# Mutational analysis of a minibinder against a PqqD family protein

Target, a PqqD family protein from Candidatus Competibacteraceae: MPANSLSFRLCADVRYRQIADEGIVLRQQAGEVLVLNEVGARVVALLDEGLAPPGIVARLAAEFDADPGRLAIDVAGFVAELRAAGVIEEEACS

Starting binder, 78 residues: MPEWIKIIIKIEKGEYDKEEVVKEIKELSDEDFLDLIEEVYIESSGENPEYRERYGKYPIEANNPLAENFIELLKEVL

Structure prediction before any mutation:
């Protein structure tokens, strides 16, 4: 599995709020809202903390007692979706 | 009638004071707020029982007046 050397951050126009076990993402300029379940909300929180995808996978595997190999695939896919949706953007060499 | 249902009705009719409704949304409990968001999703997206399985997300897009108005309100709530 290729290492992702890029880190990400929430785009400047994005508002994120955890409400109970779910995550609410608002893209203010695009006028879009995403509602994320507990796992998705955790991924966004870790991205906001500055973790790169490999670190996120390690945290999720421990927290949810899940297979790291499967999580790596799922996290990479979810990160790609968030990027395509304009929720997160790459940071150079952070 | 639950408060979040009253809010939905106001938004659907398009006859409301934005600042007043924002205040009403901010006063909802977490559970009622999530119910409101989920209902806007159901009404704006139609019946889509198969949702993203990996992370359970359900997008709300500004594709009809209810969703457009709700998203504008959320810019002030969040």
């Amino acid at each position: 599995m290729p290492a992702n050397s890029l880190s990400f951050r929430l785009c400047a126009d994005v508002r994120y709020r955890q409400i109970a076990d779910e995550g609410i993402v608002l893209r203010q300029q695009a006028g879009e809202v995403l509602v994320l379940n507990e796992v998705g909300a955790r991924v966004v929180a870790l991205l906001d903390e500055g973790l790169a995808p490999p670190g996120i996978v390690a945290r999720l595997a421990a927290e949810f007692d899940a297979d790291p190999g499967r999580l790596a695939i799922d996290v990479a896919g979810f990160v790609a979706e968030l990027r395509a949706a304009g929720v997160i953007e790459e940071e150079a060499c952070s | 009638m639950p408060e979040w249902i009253k809010i939905i009705i106001k938004i659907e009719k398009g006859e409301y004071d934005k600042e007043e409704v924002v205040k009403e949304i901010k006063e909802l409990s977490d559970e009622d707020f999530l119910d409101l968001i989920e209902e806007v999703y159901i009404e704006s997206s139609g019946e889509n029982p198969e949702y993203r399985e990996r992370y359970g997300k359900y997008p709300i897009e500004a594709n009809n007046p209810l969703a457009e108005n709700f998203i504008e309100l959320l810019k002030e709530v969040l």

The target site comprised strands bearing Ile19, Ile24, Val33 and Val35, a loop at Asn37, and a helical surface around Val39, Gly40 and Phe78. The binder met it with two helices, loop residues and a strand paired with the target backbone. All structures and binding changes described here were computational predictions, not observations. Below, residues belong to the binder unless assigned to the target.

## Round 1: Y55L

Y55L appeared inconsequential for predicted binding. Loop residue Tyr55 had hydrogen-bonded to the backbone of target Asn37 and Val75 and covered the helical surface, whereas leucine touched only target Glu81. The contacts did not explain this tolerance, and the starting design remained the baseline.

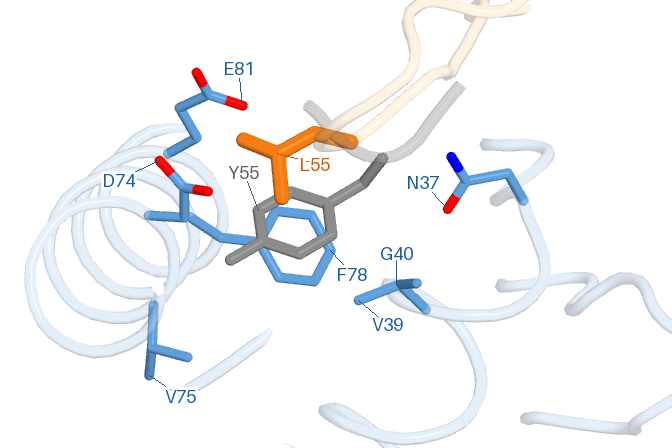
Y55L (old side chain gray, new orange) with target Asn37, Val39, Gly40, Phe78 and Glu81 (blue). Only one of the repeated predictions is pictured each time, with dashes for its possible hydrogen bonds; only those that persist from model to model count as bonds in the text.

## Round 2: Y55R

Relative to the baseline, Y55R made a roughly equivalent predicted binder and was not retained. Arginine found no stable partner, but Arg52 gained a salt bridge to target Glu22, which may have compensated.

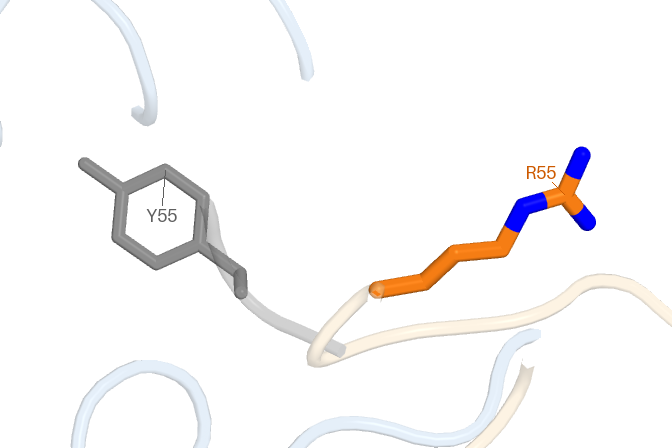
Y55R, with the old binder superposed on the new pose.

## Round 3: R52Y+L78I

The predicted affinity conferred by R52Y+L78I far exceeded that of the baseline, and both mutations were carried forward. Neither residue at loop position 52 made lasting target contact. Terminal Ile78 kept the backbone hydrogen bonds to target Arg15 and Arg17, and exchanged packing on target Leu26 for Arg15 and Ile24. Its β-branched shape may have suited these strands, although neither mutation was tested alone.

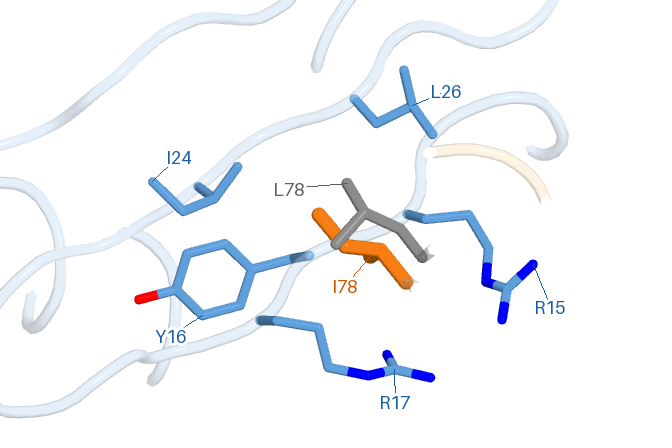
L78I with target Arg15, Arg17, Ile24 and Leu26.

## Round 4: D30M

With D30M, the modelled hold on the target loosened greatly. Asp30, in helix 3, had rested against target Ile19 and hydrogen-bonded to the backbone of target Ala20. The methionine variant could not be placed reliably, so its contacts were unknown.

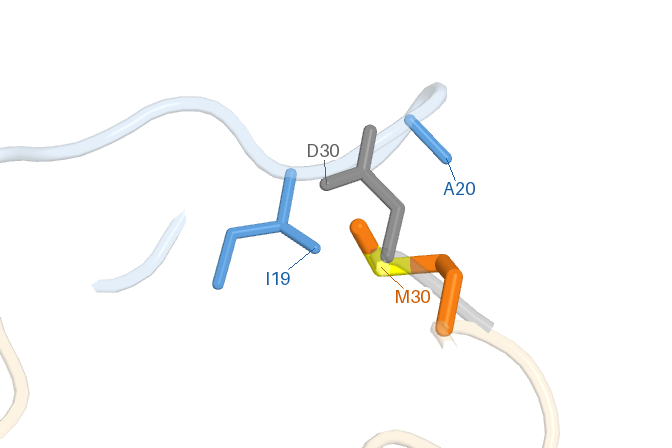
D30M with target Ile19 and Ala20.

## Round 5: G56N+Y58V

For G56N+Y58V, computed binding showed a loss relative to the baseline. Loop residue Asn56 reached target Asn37, but Tyr55 lost its backbone bond there. In the strand, Val58 lacked the packing and backbone pairing of Tyr58 with target Val35, suggesting that the strands no longer aligned well.

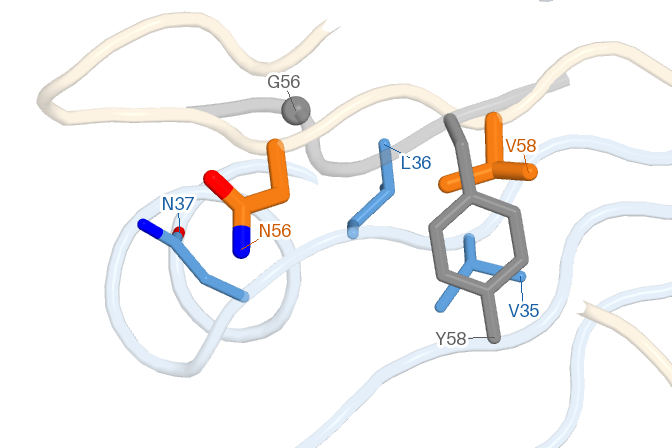
G56N+Y58V with target Val35, Leu36 and Asn37.

## Round 6: E61Y

The E61Y variant outperformed the baseline in predicted binding and replaced it. Strand residue Glu61 had placed its negative charge near target Glu32. Tyrosine packed against that residue instead, probably turning repulsion into useful contact, and Ile71 gained packing on target Val33.

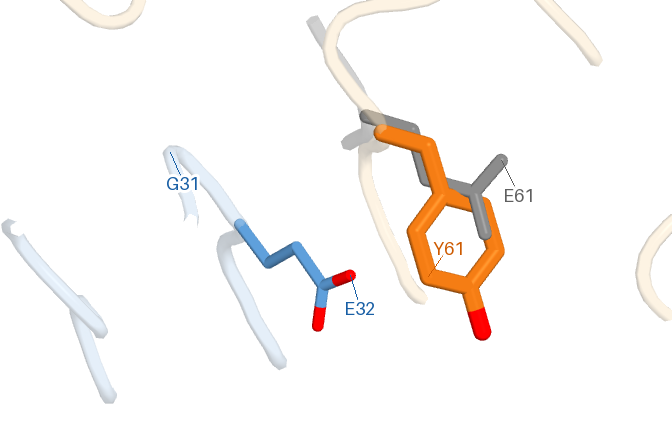
E61Y with target Gly31 and Glu32.

## Round 7: D30M

On the new baseline, D30M appeared highly detrimental to predicted binding. Asp30 had touched target Ile19, while methionine again left the binding mode uncertain. The position may have required a short or polar side chain despite its hydrophobic neighbour.

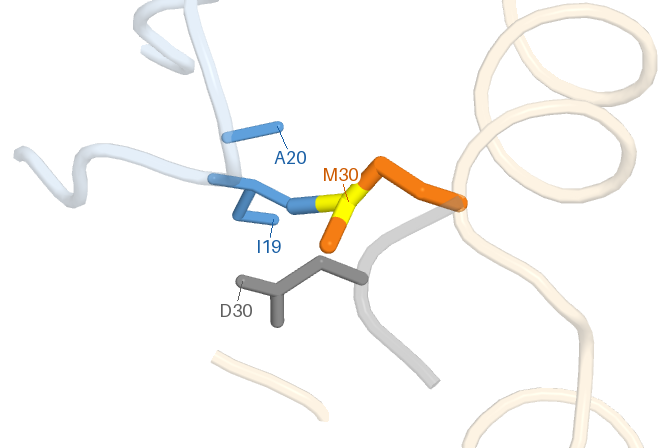
D30M beside target Ile19 and Ala20.

## Round 8: L34F

Relative to the baseline, L34F made a much poorer binder in the model. Phenylalanine kept the contacts of this helix 3 position with target Ile19 and Glu22 and added Ile24. Extra contact was thus no guarantee of fit, and the larger ring may have disturbed the seating of the helix.

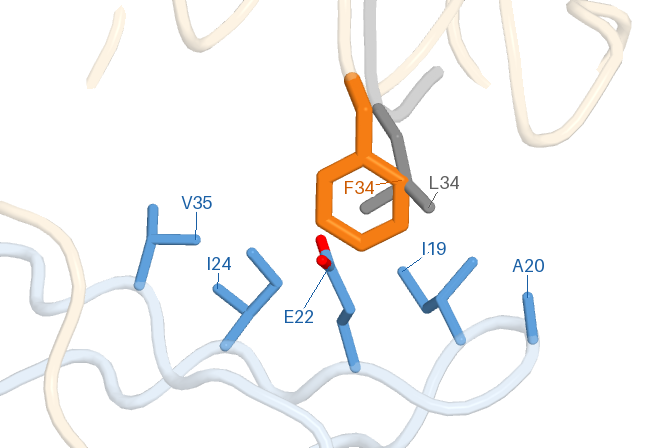
L34F with target Ile19, Glu22 and Ile24.

## Round 9: A62W

The computed affinity conferred by A62W trailed far behind that of the baseline. Loop residue Ala62 had grazed target Gly31, whereas tryptophan made no persistent contact, and Lys57 lost its salt bridge to target Glu22. The added bulk may have shifted the adjoining binder strand.

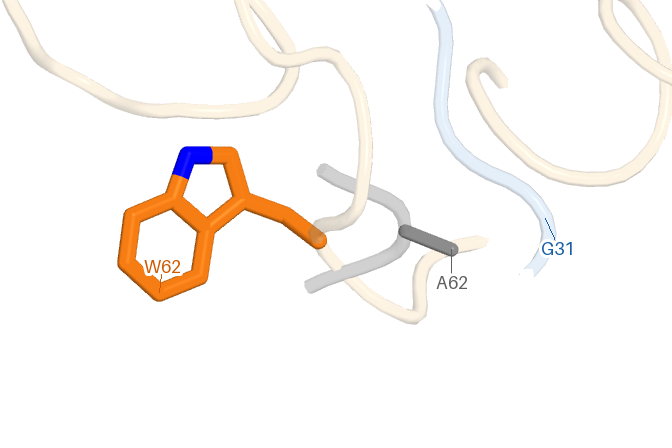
A62W with target Gly31.

## Round 10: R54P+Y58F

With R54P+Y58F, the predicted hold on the target loosened. Loop residue Arg54 had only brushed target Asn37 and Asp74; proline made a backbone hydrogen bond to the former and packed against the latter. Phe58 preserved the pairing and packing with target Val35, so the contacts left the loss unexplained.

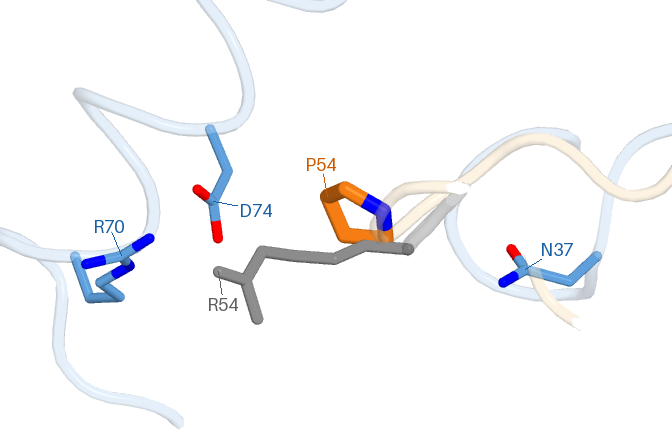
R54P with target Asn37, Arg70 and Asp74.

## Round 11: Y55R

When Y55R was examined on this baseline, the result was a large loss of predicted binding. Arginine gave up the backbone bond to target Asn37 and all packing on the helical surface. The same mutation had been neutral in round 2, so its cost depended on the background, possibly because Arg52 was no longer available to compensate.

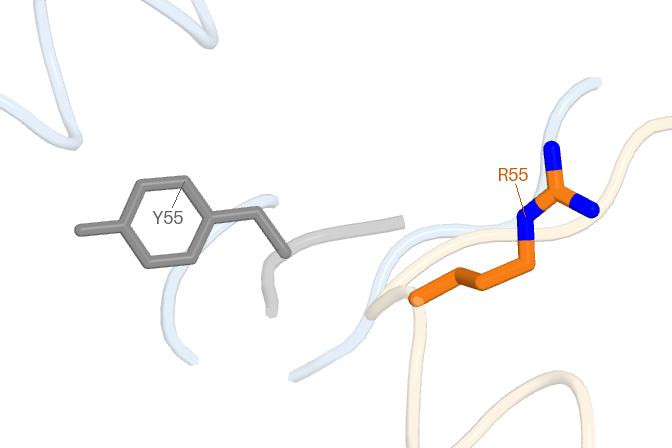
Y55R, with the old binder overlaid on the new pose.

## Round 12: K57H+Y61E

The K57H+Y61E variant greatly underperformed the baseline in modelled binding. Strand residue Lys57 had formed a salt bridge with target Glu22 and paired with the backbone of target Val35; histidine retained only packing on target Leu36. Glu61 again set a like charge beside target Glu32, so both mutations plausibly contributed.

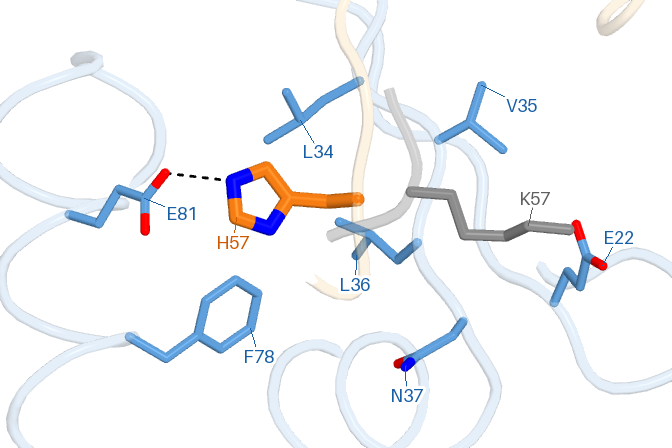
K57H with target Glu22, Val35, Leu36 and Asn37.

## Round 13: Y55Q+K57L

Y55Q+K57L appeared severely detrimental to computed binding. Gln55 merely skimmed target Phe78 and Glu81, and Leu57 lay against target Leu36 and Phe78 with no charge to offer Glu22. Aromatic packing and the salt bridge disappeared together, so their costs could not be separated.

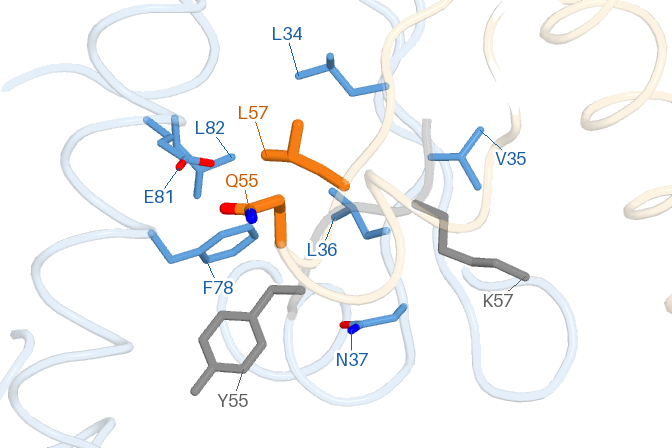
Y55Q+K57L with target Leu36, Asn37, Phe78 and Glu81.

## Round 14: Y55I

Compared with the baseline, Y55I made a far poorer predicted binder. Isoleucine kept the backbone bond to target Asn37 but traded target Val39, Asp74 and Val75 for Glu81 and Leu82. In this background, hydrophobicity apparently could not replace the reach of the ring.

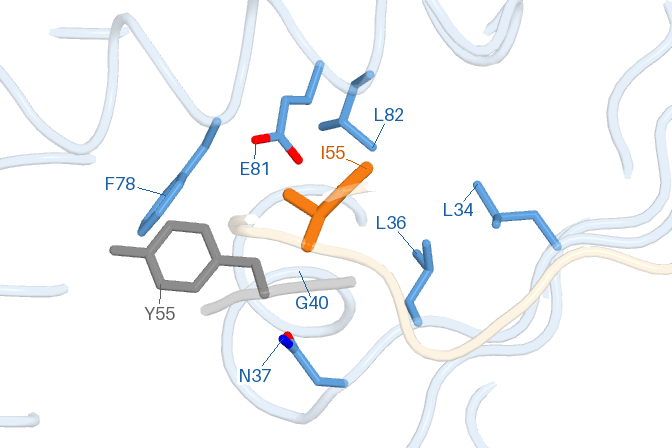
Y55I with target Asn37, Gly40, Phe78, Glu81 and Leu82.

## Round 15: Y55F+I78L

The expected affinity conferred by Y55F+I78L trailed that of the baseline. Phe55 preserved the contacts of tyrosine and added target Val43, while Leu78 moved from target Ile24 back to Leu26. Either the missing hydroxyl or the altered terminal packing could have been responsible.

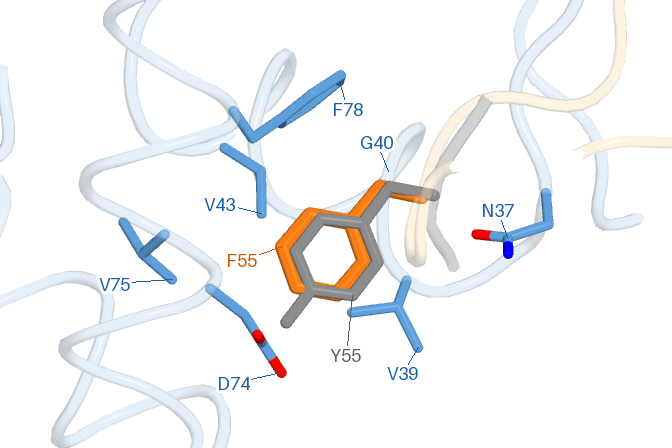
Y55F with target Val39, Val43, Asp74, Val75 and Phe78.

## Round 16: Y58E+I78N

With Y58E+I78N, the computed hold on the target loosened sharply. No reliable binding geometry emerged. Tyr58 had covered target Val35 and Ile78 had touched target Ile24, hydrophobic partners that presumably suited the more polar replacements poorly.

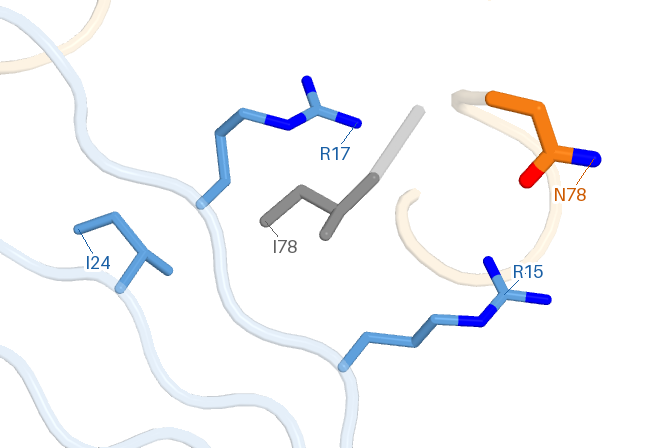
I78N, superposed on the earlier design's pose, with target Arg15, Arg17 and Ile24.

## Round 17: D30Y+Y61N

For D30Y+Y61N, predicted binding showed a large loss relative to the baseline. Asp30 and Tyr61 had contacted target Ile19 and Glu32, respectively, but the variant's placement was uncertain. This resembled D30M, although a contribution from Y61N could not be excluded.

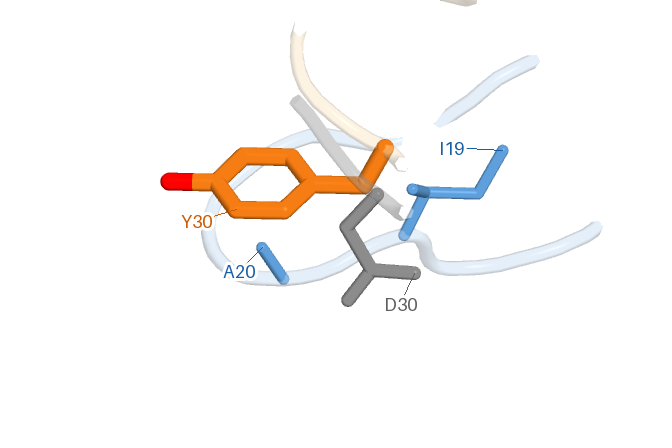
D30Y with target Ile19 and Ala20.

## Round 18: Y55F+I60V

The Y55F+I60V variant underperformed the baseline in the model. Phe55 again covered the helical surface, and strand residue Val60 kept the backbone pairing with target Val33, so no lost contact accounted for the result. The parallel with round 15 suggested a role for the Tyr55 hydroxyl without isolating it.

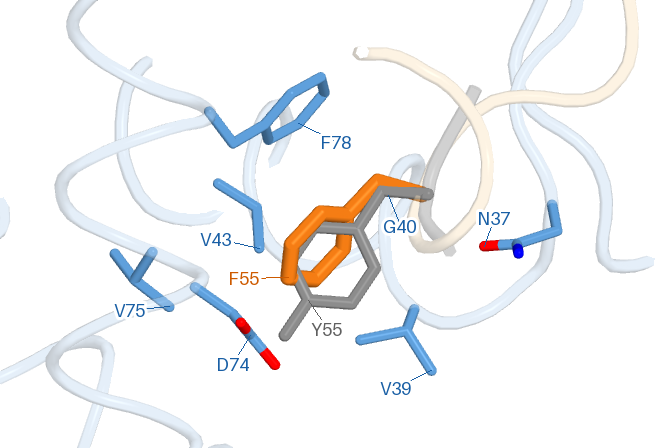
Y55F with target Asn37, Val39, Val43, Val75 and Phe78.

## Round 19: Y58V

Y58V alone appeared strongly detrimental to predicted binding. Valine again lost the backbone bond and close packing with target Val35, and new contacts from Tyr51 to target Phe78 and Glu81 did not compensate. Since phenylalanine had preserved the pairing, an aromatic ring probably helped to seat the strand.

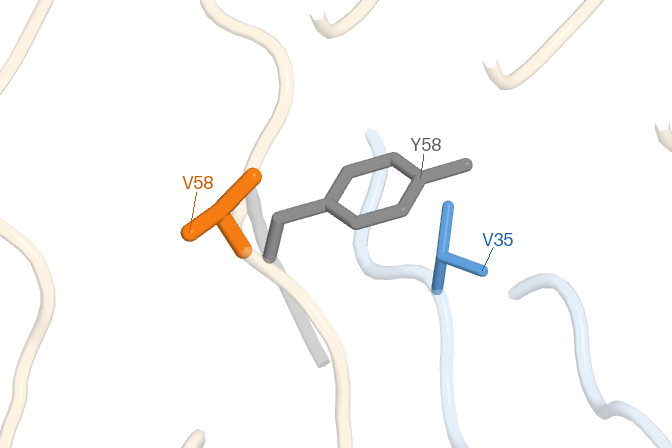
Y58V with target Val35.

## The resulting design and its interface

The best design carried R52Y+E61Y+L78I and was predicted to bind far better than the start, with a confidently modelled interface.

Final sequence: MPEWIKIIIKIEKGEYDKEEVVKEIKELSDEDFLDLIEEVYIESSGENPEYYERYGKYPIYANNPLAENFIELLKEVI

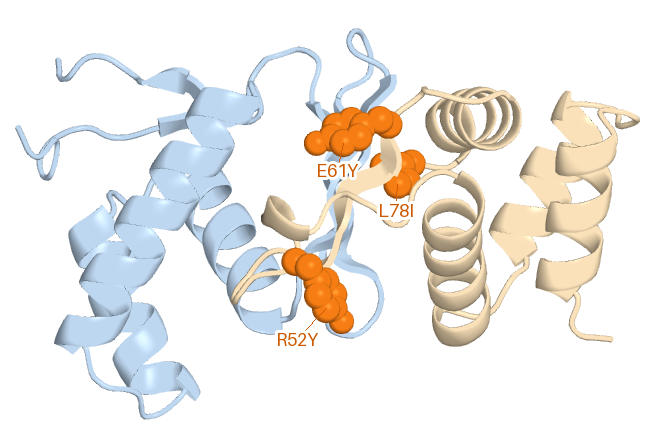
The final complex, with the target pale blue, the binder pale orange and side chains differing from the start as orange spheres.

The predictions favored a binder strand paired with target Val33 and Val35, presenting a positive Lys57 to target Glu22, an aromatic Tyr58 to target Val35 and an uncharged Tyr61 to target Glu32. Around this strand, they favored Tyr55 on the helical surface, at least in the improved background, and a short, polar Asp30 and moderately sized Leu34 against target Ile19. Hydrophobic Ile78 near target Ile24 was also preferred, although its benefit was never separated from that of Tyr52.

They disfavored added bulk at binder positions 30, 34 and 62, an acid at 61, and loss of the rings at 55 and 58 from the improved design. Additional contacts elsewhere did not rescue predicted binding once the strand's pairing with target Val35 was lost.